Engineer: The target is preprotein translocase subunit SecB from Sphaerisporangium: MTTGKEPPGAVDALVERISDRVELQDITPVAFSAERLKPGDGVELKMALASAAATADGSLSYKFDLTGRVLDGDDESIVTFSVSMVVTYVPRDPDHEALTEDTSALKVFGEQVAWVEVYPYLREAVQAVLGRLRIHAFQLPMLRPASGLEADVTG

The starting minibinder is: MKELKEKKLKELIEILKEKYGIEVKPSNQSILDNFIHIRVEKEGEEISISIDLENGLVFISKINKNYIKVQEKNKSLEDIKKTFIKYFDEVLKQ

Predicted structure:
Amino acid sequence: MTTGKEPPGAVDALVERISDRVELQDITPVAFSAERLKPGDGVELKMALASAAATADGSLSYKFDLTGRVLDGDDESIVTFSVSMVVTYVPRDPDHEALTEDTSALKVFGEQVAWVEVYPYLREAVQAVLGRLRIHAFQLPMLRPASGLEADVTG
Amino acid sequence: MKELKEKKLKELIEILKEKYGIEVKPSNQSILDNFIHIRVEKEGEEISISIDLENGLVFISKINKNYIKVQEKNKSLEDIKKTFIKYFDEVLKQ
């Protein structure tokens, strides 16, 4: 309900409040696809992220979609791909309610916790789908999620 | 079992075609275990749709958007379709 950015301490409090009430149950694959559009060598990888969340029966789920293109030296797409997964959290205490009414807290938790937990799985999935098309030159970075993508690509 | 999931996928594809004028390429639709997944493009924006058929949950996302909904589990295909239409309309307005 704030009109601006949360201060650093407030962000930690929102994340901790949800983390105290839920625990990770599963990271579930949803879909994988890749298509070679034309022959050639890849020299650049561009990716974009889409996310959605749902709460139901005290559970909290985040869907992450990582889509991308491999480009050649003429900036033309030679491969497109998509990987999608859902991260599901369940209440630690079956008798209490999850944090379902605070959209900003759910957003922060998704960005700070769920994304970090899913990232290694998404990274492996991207390498796997590109490997099936014999594209082996790219690795997703391990550092920060935002710095590891051309997520700045769209922003 | 597999036939039922494919029927549900076809019904969602038909809704996209009939209500929204969206044709979904075969390469942009899939079923994995209990998840139906559809990717579409509308007015230059890519939208991802996933249906968890086991838990009756509908996920719709747009590139670089966080879309959060409080929902109850949908118990029937008709309820899933109603939720899908509601959420898709909301995402189109983002």
């Amino acid at each position: 309900m704030t009109t601006g950015k949360e201060p650093p301490g407030a962000v930690d409090a929102l994340v901790e409040r949800i983390s105290d009430r839920v625990e990770l149950q599963d990271i579930t694959p949803v879909a994988f696809s890749a298509e070679r559009l034309k022959p050639g060598d890849g020299v650049e990888l561009k990716m974009a992220l889409a996310s959605a969340a749902a709460t139901a029966d005290g559970s909290l789920s985040y869907k992450f979609d990582l889509t991308g293109r491999v480009l050649d030296g003429d900036d033309e797409s030679i491969v497109t791909f998509s990987v999608s997964m859902v991260v599901t959290y369940v209440p630690r205490d079956p008798d209490h309610e999850a944090l379902t009414e605070d959209t900003s807290a759910l957003k922060v938790f998704g960005e700070q916790v769920a994304w970090v937990e899913v990232y290694p799985y998404l990274r492996e999935a991207v390498q796997a789908v590109l490997g099936r098309l014999r594209i082996h030159a790219f690795q997703l970075p391990m550092l920060r999620p935002a710095s590891g993508l051309e997520a700045d690509v769209t922003g | 079992m597999k036939e039922l999931k494919e029927k549900k996928l076809k019904e969602l594809i038909e809704i996209l075609k009939e209500k929204y004028g969206i044709e979904v390429k075969p390469s942009n639709q899939s079923i994995l275990d209990n998840f139906i997944h559809i990717r579409v493009e509308k007015e230059g924006e890519e939208i991802s749709i996933s249906i968890d058929l086991e838990n009756g949950l509908v996920f719709i996302s747009k590139i670089n958007k966080n879309y959060i909904k409080v929902q109850e589990k949908n118990k029937s295909l008709e309820d899933i379709k109603k939720t899908f239409i509601k959420y898709f309309d909301e995402v189109l307005k983002q």

Analyst: All structures and outcomes here come from computation, and none has been measured experimentally.

Engineer: What does F59Y do to the binder?

Analyst: It is predicted to be harmless, ranking about level with the starting design, which remains the template. Binder F59, on strand 4, lies against target A52, A53, A54, S61 and K63. Tyrosine keeps most of that footprint, trading A53 for V86, and adds a hydrogen bond to target S61. The site seems to accommodate a hydroxyl without rewarding it.

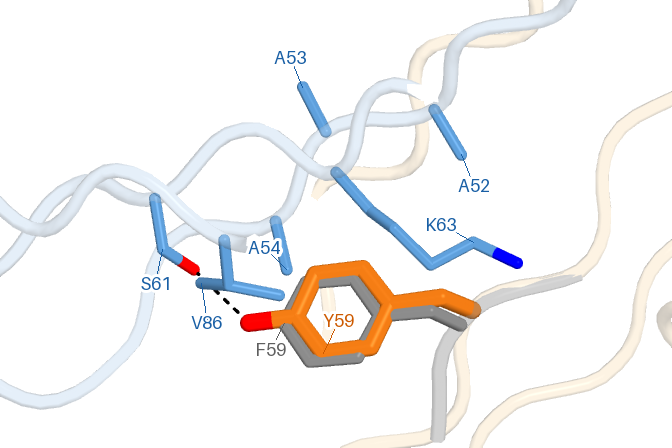
F59Y is shown with the old side chain in gray, the new one in orange, and target A52, A53, A54, S61, K63 and V86 in blue. Each close-up shows one of several predicted models, with close polar atoms joined by dashes; the text counts only contacts that most of the models share.

Engineer: How about L32Q together with Q71V?

Analyst: That candidate ranks lower, so the template stands. Binder L32, on strand 1, covers target P29 and V30, which glutamine only grazes. At binder loop position 71, valine preserves both the contact with target A54 and the backbone hydrogen bond to T55. Losing hydrophobic cover at 32 is the likelier cost, though the substitutions are not separated.

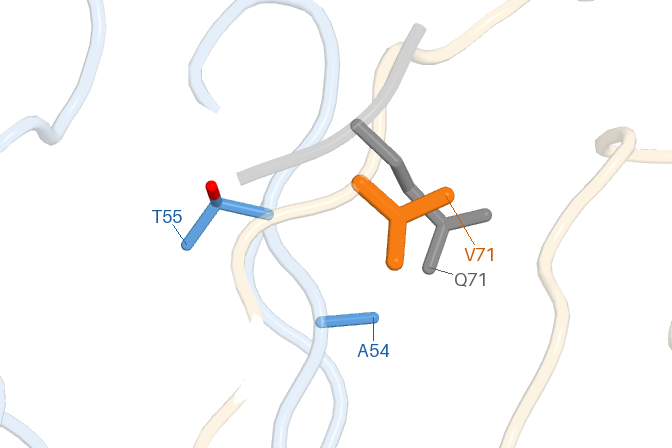
Q71V is shown beside target A54 and T55.

Engineer: What happens with S50Q?

Analyst: It is predicted to destabilize the complex severely and is dropped. Binder S50, on strand 3, sits against target K63 and hydrogen-bonds to it. With glutamine, the binder cannot be placed reliably on the target. Both side chains can hydrogen-bond, so I suspect the longer one lacks room.

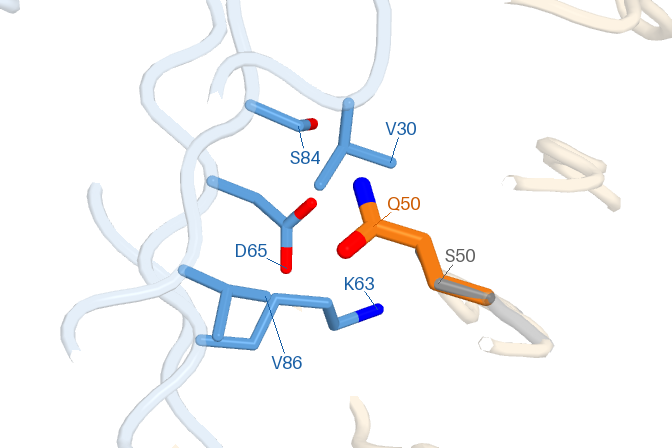
S50Q is laid onto the earlier design's pose, near target V30, K63, D65, S84 and V86.

Engineer: And K69F?

Analyst: This is a better predicted binder, and it becomes the template. Position 69 is on binder strand 5, which pairs with a target strand through its backbone. Lysine and phenylalanine both make the backbone hydrogen bond to target A53, so the contacts leave the gain unexplained. Phenylalanine generally favors strands and might steady this one.

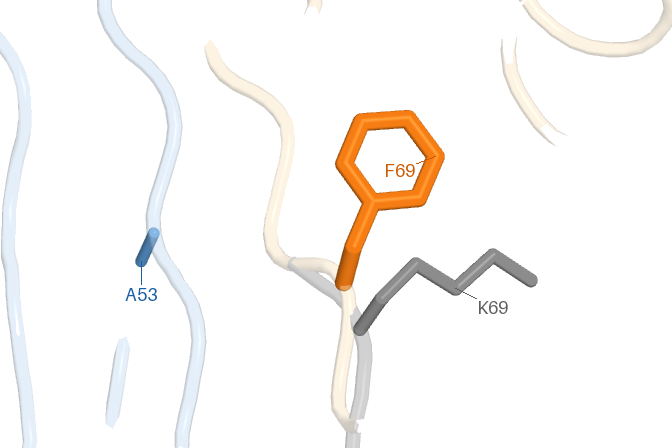
K69F is shown next to target A53.

Engineer: What comes of combining I68T and V70I?

Analyst: The pair is expected to reduce affinity sharply, and neither is kept. Binder I68 reaches from strand 5 to target A53 and the helical residues T103, L106 and K107. The smaller, more polar threonine loses K107. Binder position 70 stays marginal, brushing target T55 and T103 instead of T55 and E101. Elsewhere, binder I63 shifts from target A48 to T67, and binder S61 leaves target A50. Weaker hydrophobic packing against the helix is plausible, but V70I may contribute.

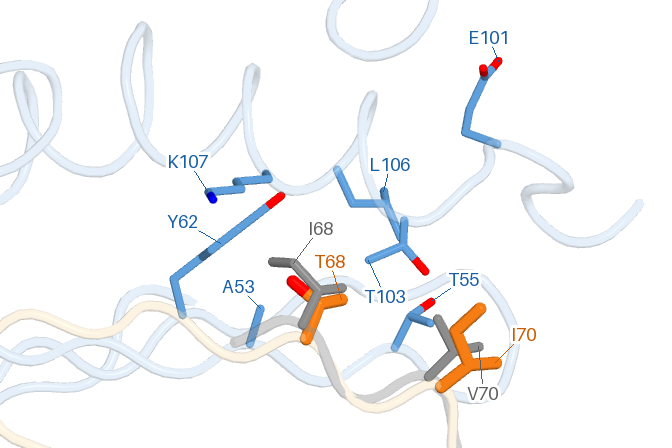
I68T and V70I are shown among target A53, T55, Y62, E101, T103, L106 and K107.

Engineer: How does F59W compare with the template?

Analyst: It ranks far lower and is set aside. In this template, binder F59 touches target A52, A53, A54, S61, K63 and V86. Tryptophan retains all but S61. Since tyrosine is tolerated, the bulkier double ring may fit this surface poorly, although the small change in contacts hardly accounts for so large a drop.

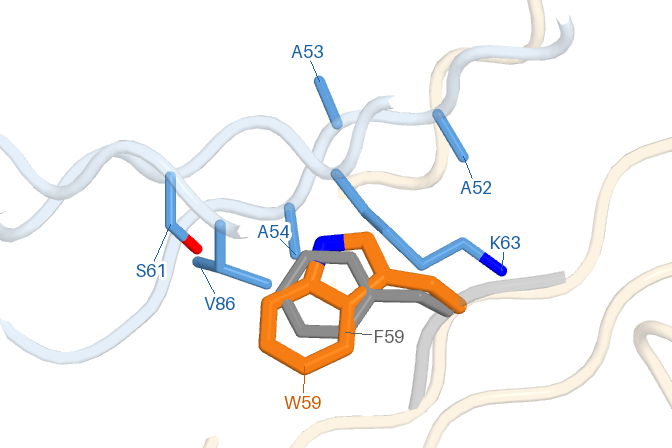
F59W is shown against target A52, A53, A54, S61, K63 and V86.

Engineer: What is the prediction for R39Y?

Analyst: It is predicted to be harmful, so arginine stays. Binder R39 extends from strand 2 to rest against target S82, whereas tyrosine finds no lasting partner on the target. A long, flexible side chain may reach this polar spot more easily than a rigid ring.

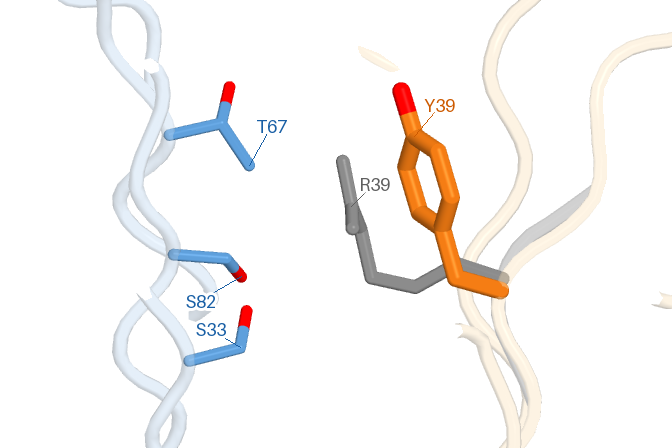
R39Y is shown with target S33, T67 and S82.

Engineer: Where does F59R land?

Analyst: It is a much poorer predicted binder, and the template keeps phenylalanine. The ring's contacts with the target's A52 to A54 stretch, S61, K63 and V86 give way to an uncertain binding arrangement. A positive charge probably suits neither the small hydrophobic residues there nor the neighboring target K63.

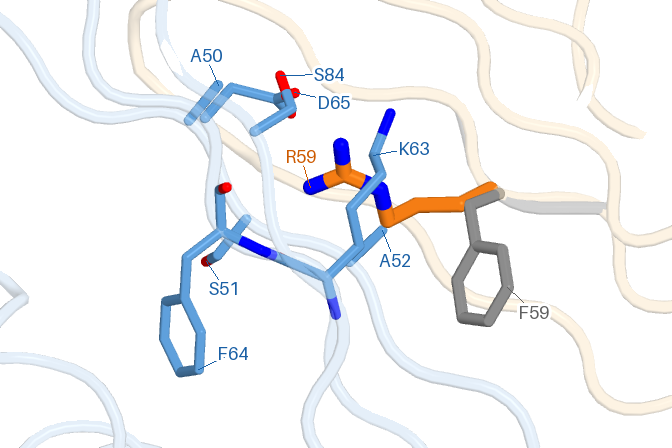
F59R is laid onto the earlier design's pose, near target A50, S51, A52, K63, F64, D65 and S84.

Engineer: What about I60K with I63V?

Analyst: Together they are predicted to destabilize the complex greatly, and both are discarded. Binder I60, on strand 4, only skims target A52, while binder I63 contacts target A48 from a loop. The candidate has no dependable docked structure. Lysine might disturb the binder's own hydrophobic packing, and valine shortens the reach toward A48, but I cannot apportion the loss.

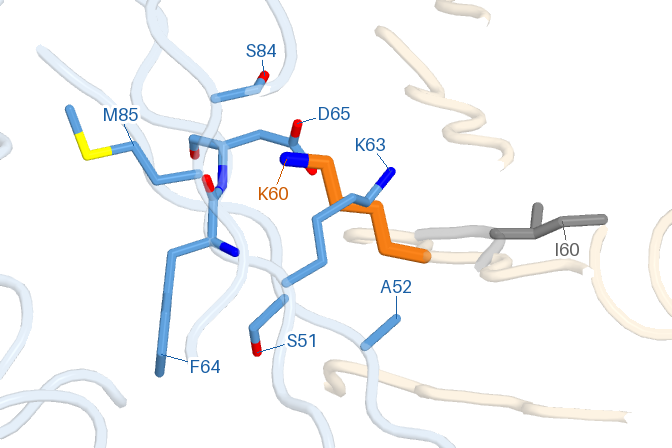
I60K is laid onto the earlier design's pose, near target S51, A52, K63, F64, D65, S84 and M85.

Engineer: And if N66S comes with K73R?

Analyst: That combination is expected to enhance affinity, and it becomes the template, with F69 retained. On binder strand 5, N66 hydrogen-bonds to target S51 and touches K107, while serine simply nestles against S51. In the following binder loop, K73 already contacts target D57, but arginine adds a salt bridge, which its broad guanidinium group is well suited to form. Binder R39 also gains a hydrogen bond to target S33. These new polar links could explain the gain, but neither substitution can be credited alone.

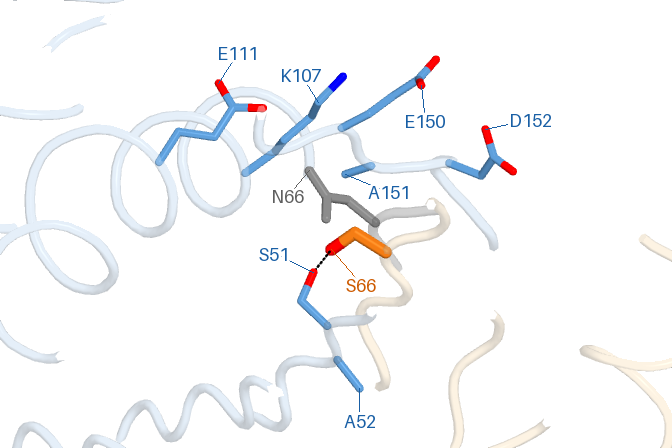
N66S is shown among target S51, A52, K107, E111, E150, A151 and D152.

Engineer: What do E46D and E72S do together?

Analyst: They rank far below the template and are not carried forward. Binder E46, on strand 3, lightly touches target T67, and binder loop residue E72 lightly touches A56. Both shorter replacements lose steady contact. Binder Y67 and R73 pick up target A52 and A56, respectively, but binder R39 loses its bond to target S33, binder F59 leaves target V86, and binder S61 leaves target S51. The penalty may reflect that wider shift more than the faint contacts lost directly.

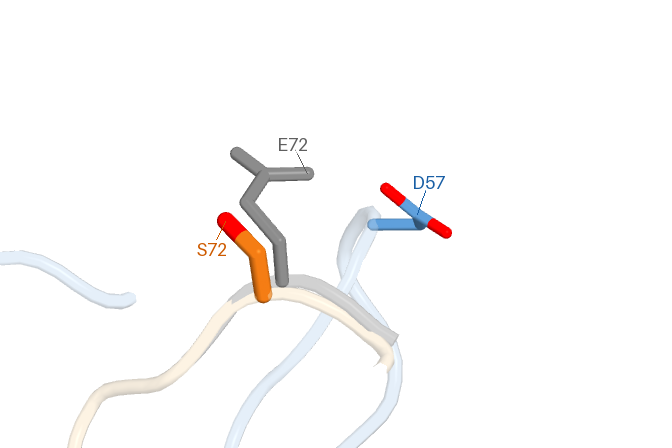
E72S is shown near target D57.

Engineer: How does R39P with S66V fare?

Analyst: It is predicted to be very harmful, leaving the template unchanged. Proline at binder 39 gives up the hydrogen bond to target S33 and the contact with S82. Valine at binder 66 only just reaches target S51. Binder F59 and R73 also part from target V86 and D57, respectively. Proline lacks the backbone NH used in strand pairing and may distort the sheet, though valine could share the blame.

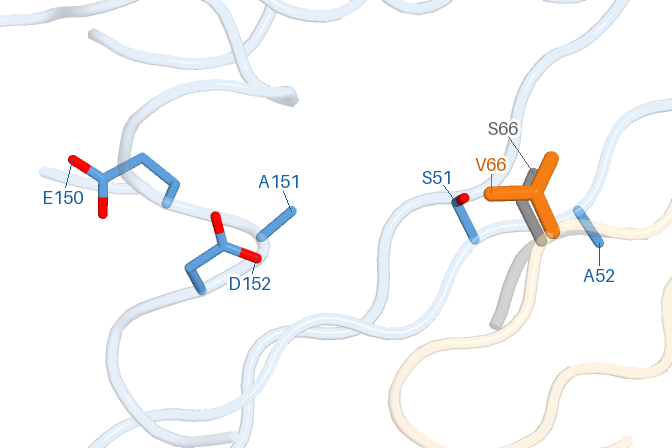
S66V is shown with target S51, A52, E150, A151 and D152.

Engineer: What follows from V58A?

Analyst: Predicted affinity falls steeply, so valine is retained. Binder V58, on strand 4, has only a glancing contact with target A54, and alanine has no persistent one. Farther away, binder S30 gains a hydrogen bond to the backbone of target V30, while binder L32, F35 and R39 lose target P29, T28 and S33, respectively. Such distant effects suggest that valine supports the fold that positions these residues.

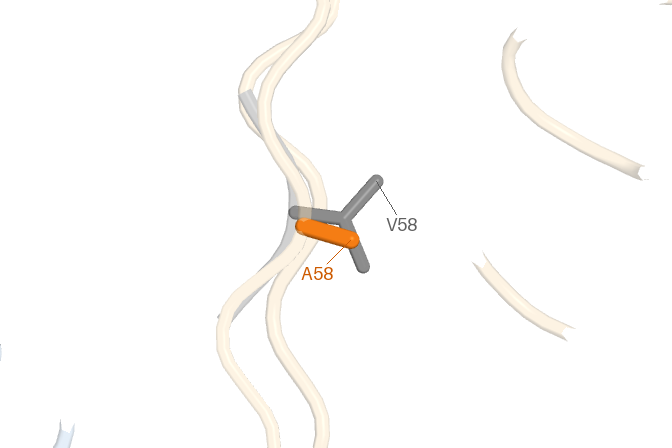
V58A is shown with no target residue close enough to be drawn.

Engineer: What about S66N paired with F69S?

Analyst: This is a far poorer predicted binder, and it is not adopted. Asparagine returns to binder 66 without regaining its bond to target S51, merely brushing K107 and A151. Binder F69 makes backbone hydrogen bonds to target A53 and T55 in this template, but serine keeps only the one to A53. Binder R39 loses its bond to target S33, and binder S61 loses target S51 and D65. Looser strand pairing would fit the earlier benefit of K69F, but this pair does not isolate it.

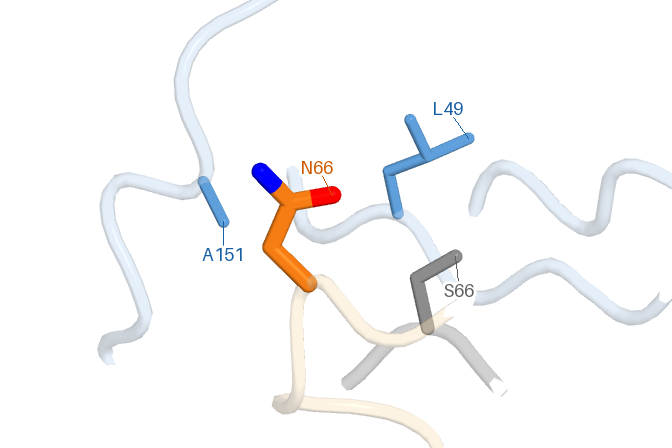
S66N is shown with the old binder laid onto the new pose, near target L49 and A151.

Engineer: What is the outcome for I49R and I63E?

Analyst: The candidate ranks much lower, so both isoleucines stay. Binder I49, on strand 3, is in slight contact with target K63, and binder I63 leans on target A48. With both charged, no trustworthy complex emerges. Arginine may upset the binder's core, and glutamate is a poor match for an alanine surface. Either could be responsible.

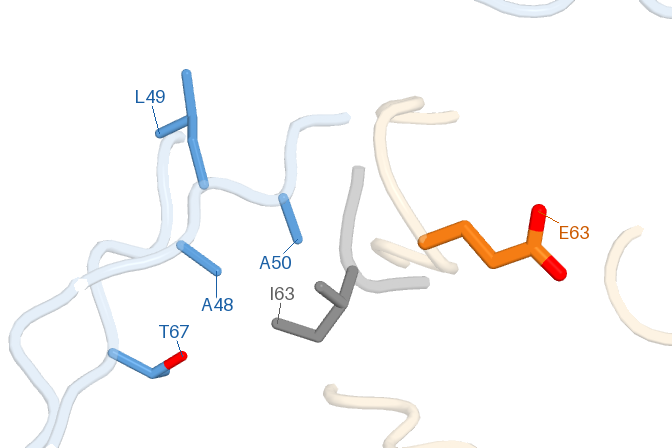
I63E is laid onto the earlier design's pose, near target A48, L49, A50 and T67.

Engineer: And H37P?

Analyst: It is predicted to destabilize the complex strongly and is rejected. Binder H37, on strand 2, lies over target V30 and A31. With proline, the binder's position becomes uncertain. The substitution removes the imidazole ring and a backbone hydrogen-bond donor, so it probably harms both the contact and the strand.

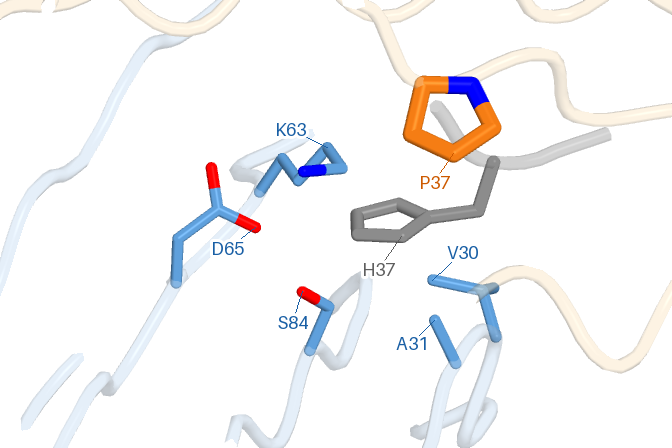
H37P is shown with target V30, A31, K63, D65 and S84.

Engineer: Which design is best overall?

Analyst: The one carrying N66S, K69F and K73R ranks far above the start and has a confidently predicted interface: MKELKEKKLKELIEILKEKYGIEVKPSNQSILDNFIHIRVEKEGEEISISIDLENGLVFISKINKSYIFVQERNKSLEDIKKTFIKYFDEVLKQ

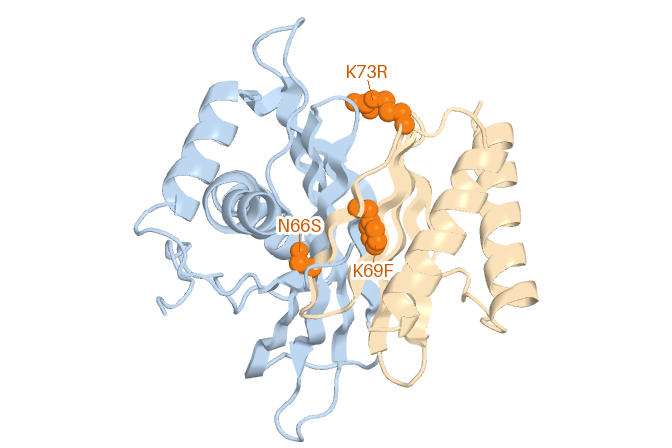
The whole final complex is shown with the target in pale blue, the binder in pale orange, and side chains that differ from the start as orange spheres.

Engineer: What does this target want from a binder?

Analyst: The predictions favor backbone pairing between binder residues 64 to 71 and the target strand from L49 to T55. Along that edge, they favor phenylalanine at binder 69 and the combination of serine at 66 with arginine at 73, which forms a salt bridge with target D57.

Across the target's sheet, they favor phenylalanine or tyrosine at binder 59, over A52 and A54, and small, polar serine at binder 50, beside target K63. Binder S48 and S61 add hydrogen bonds to target D65, and binder R39 reaches target S33. Binder L32, F35 and H37 cover the region around target V30, while binder I63 meets target A48 and binder I68 meets the helix around L106. Hydrophobic side chains appear preferable at 32, 63 and 68, though the evidence comes from paired substitutions.

The predictions argue against tryptophan or arginine at binder 59, glutamine at 50, tyrosine at 39 and proline in strand 2. They also caution against shrinking or charging hydrophobic binder residues such as I49, V58 and I60, which make little contact with the target but may hold the binding surface in shape.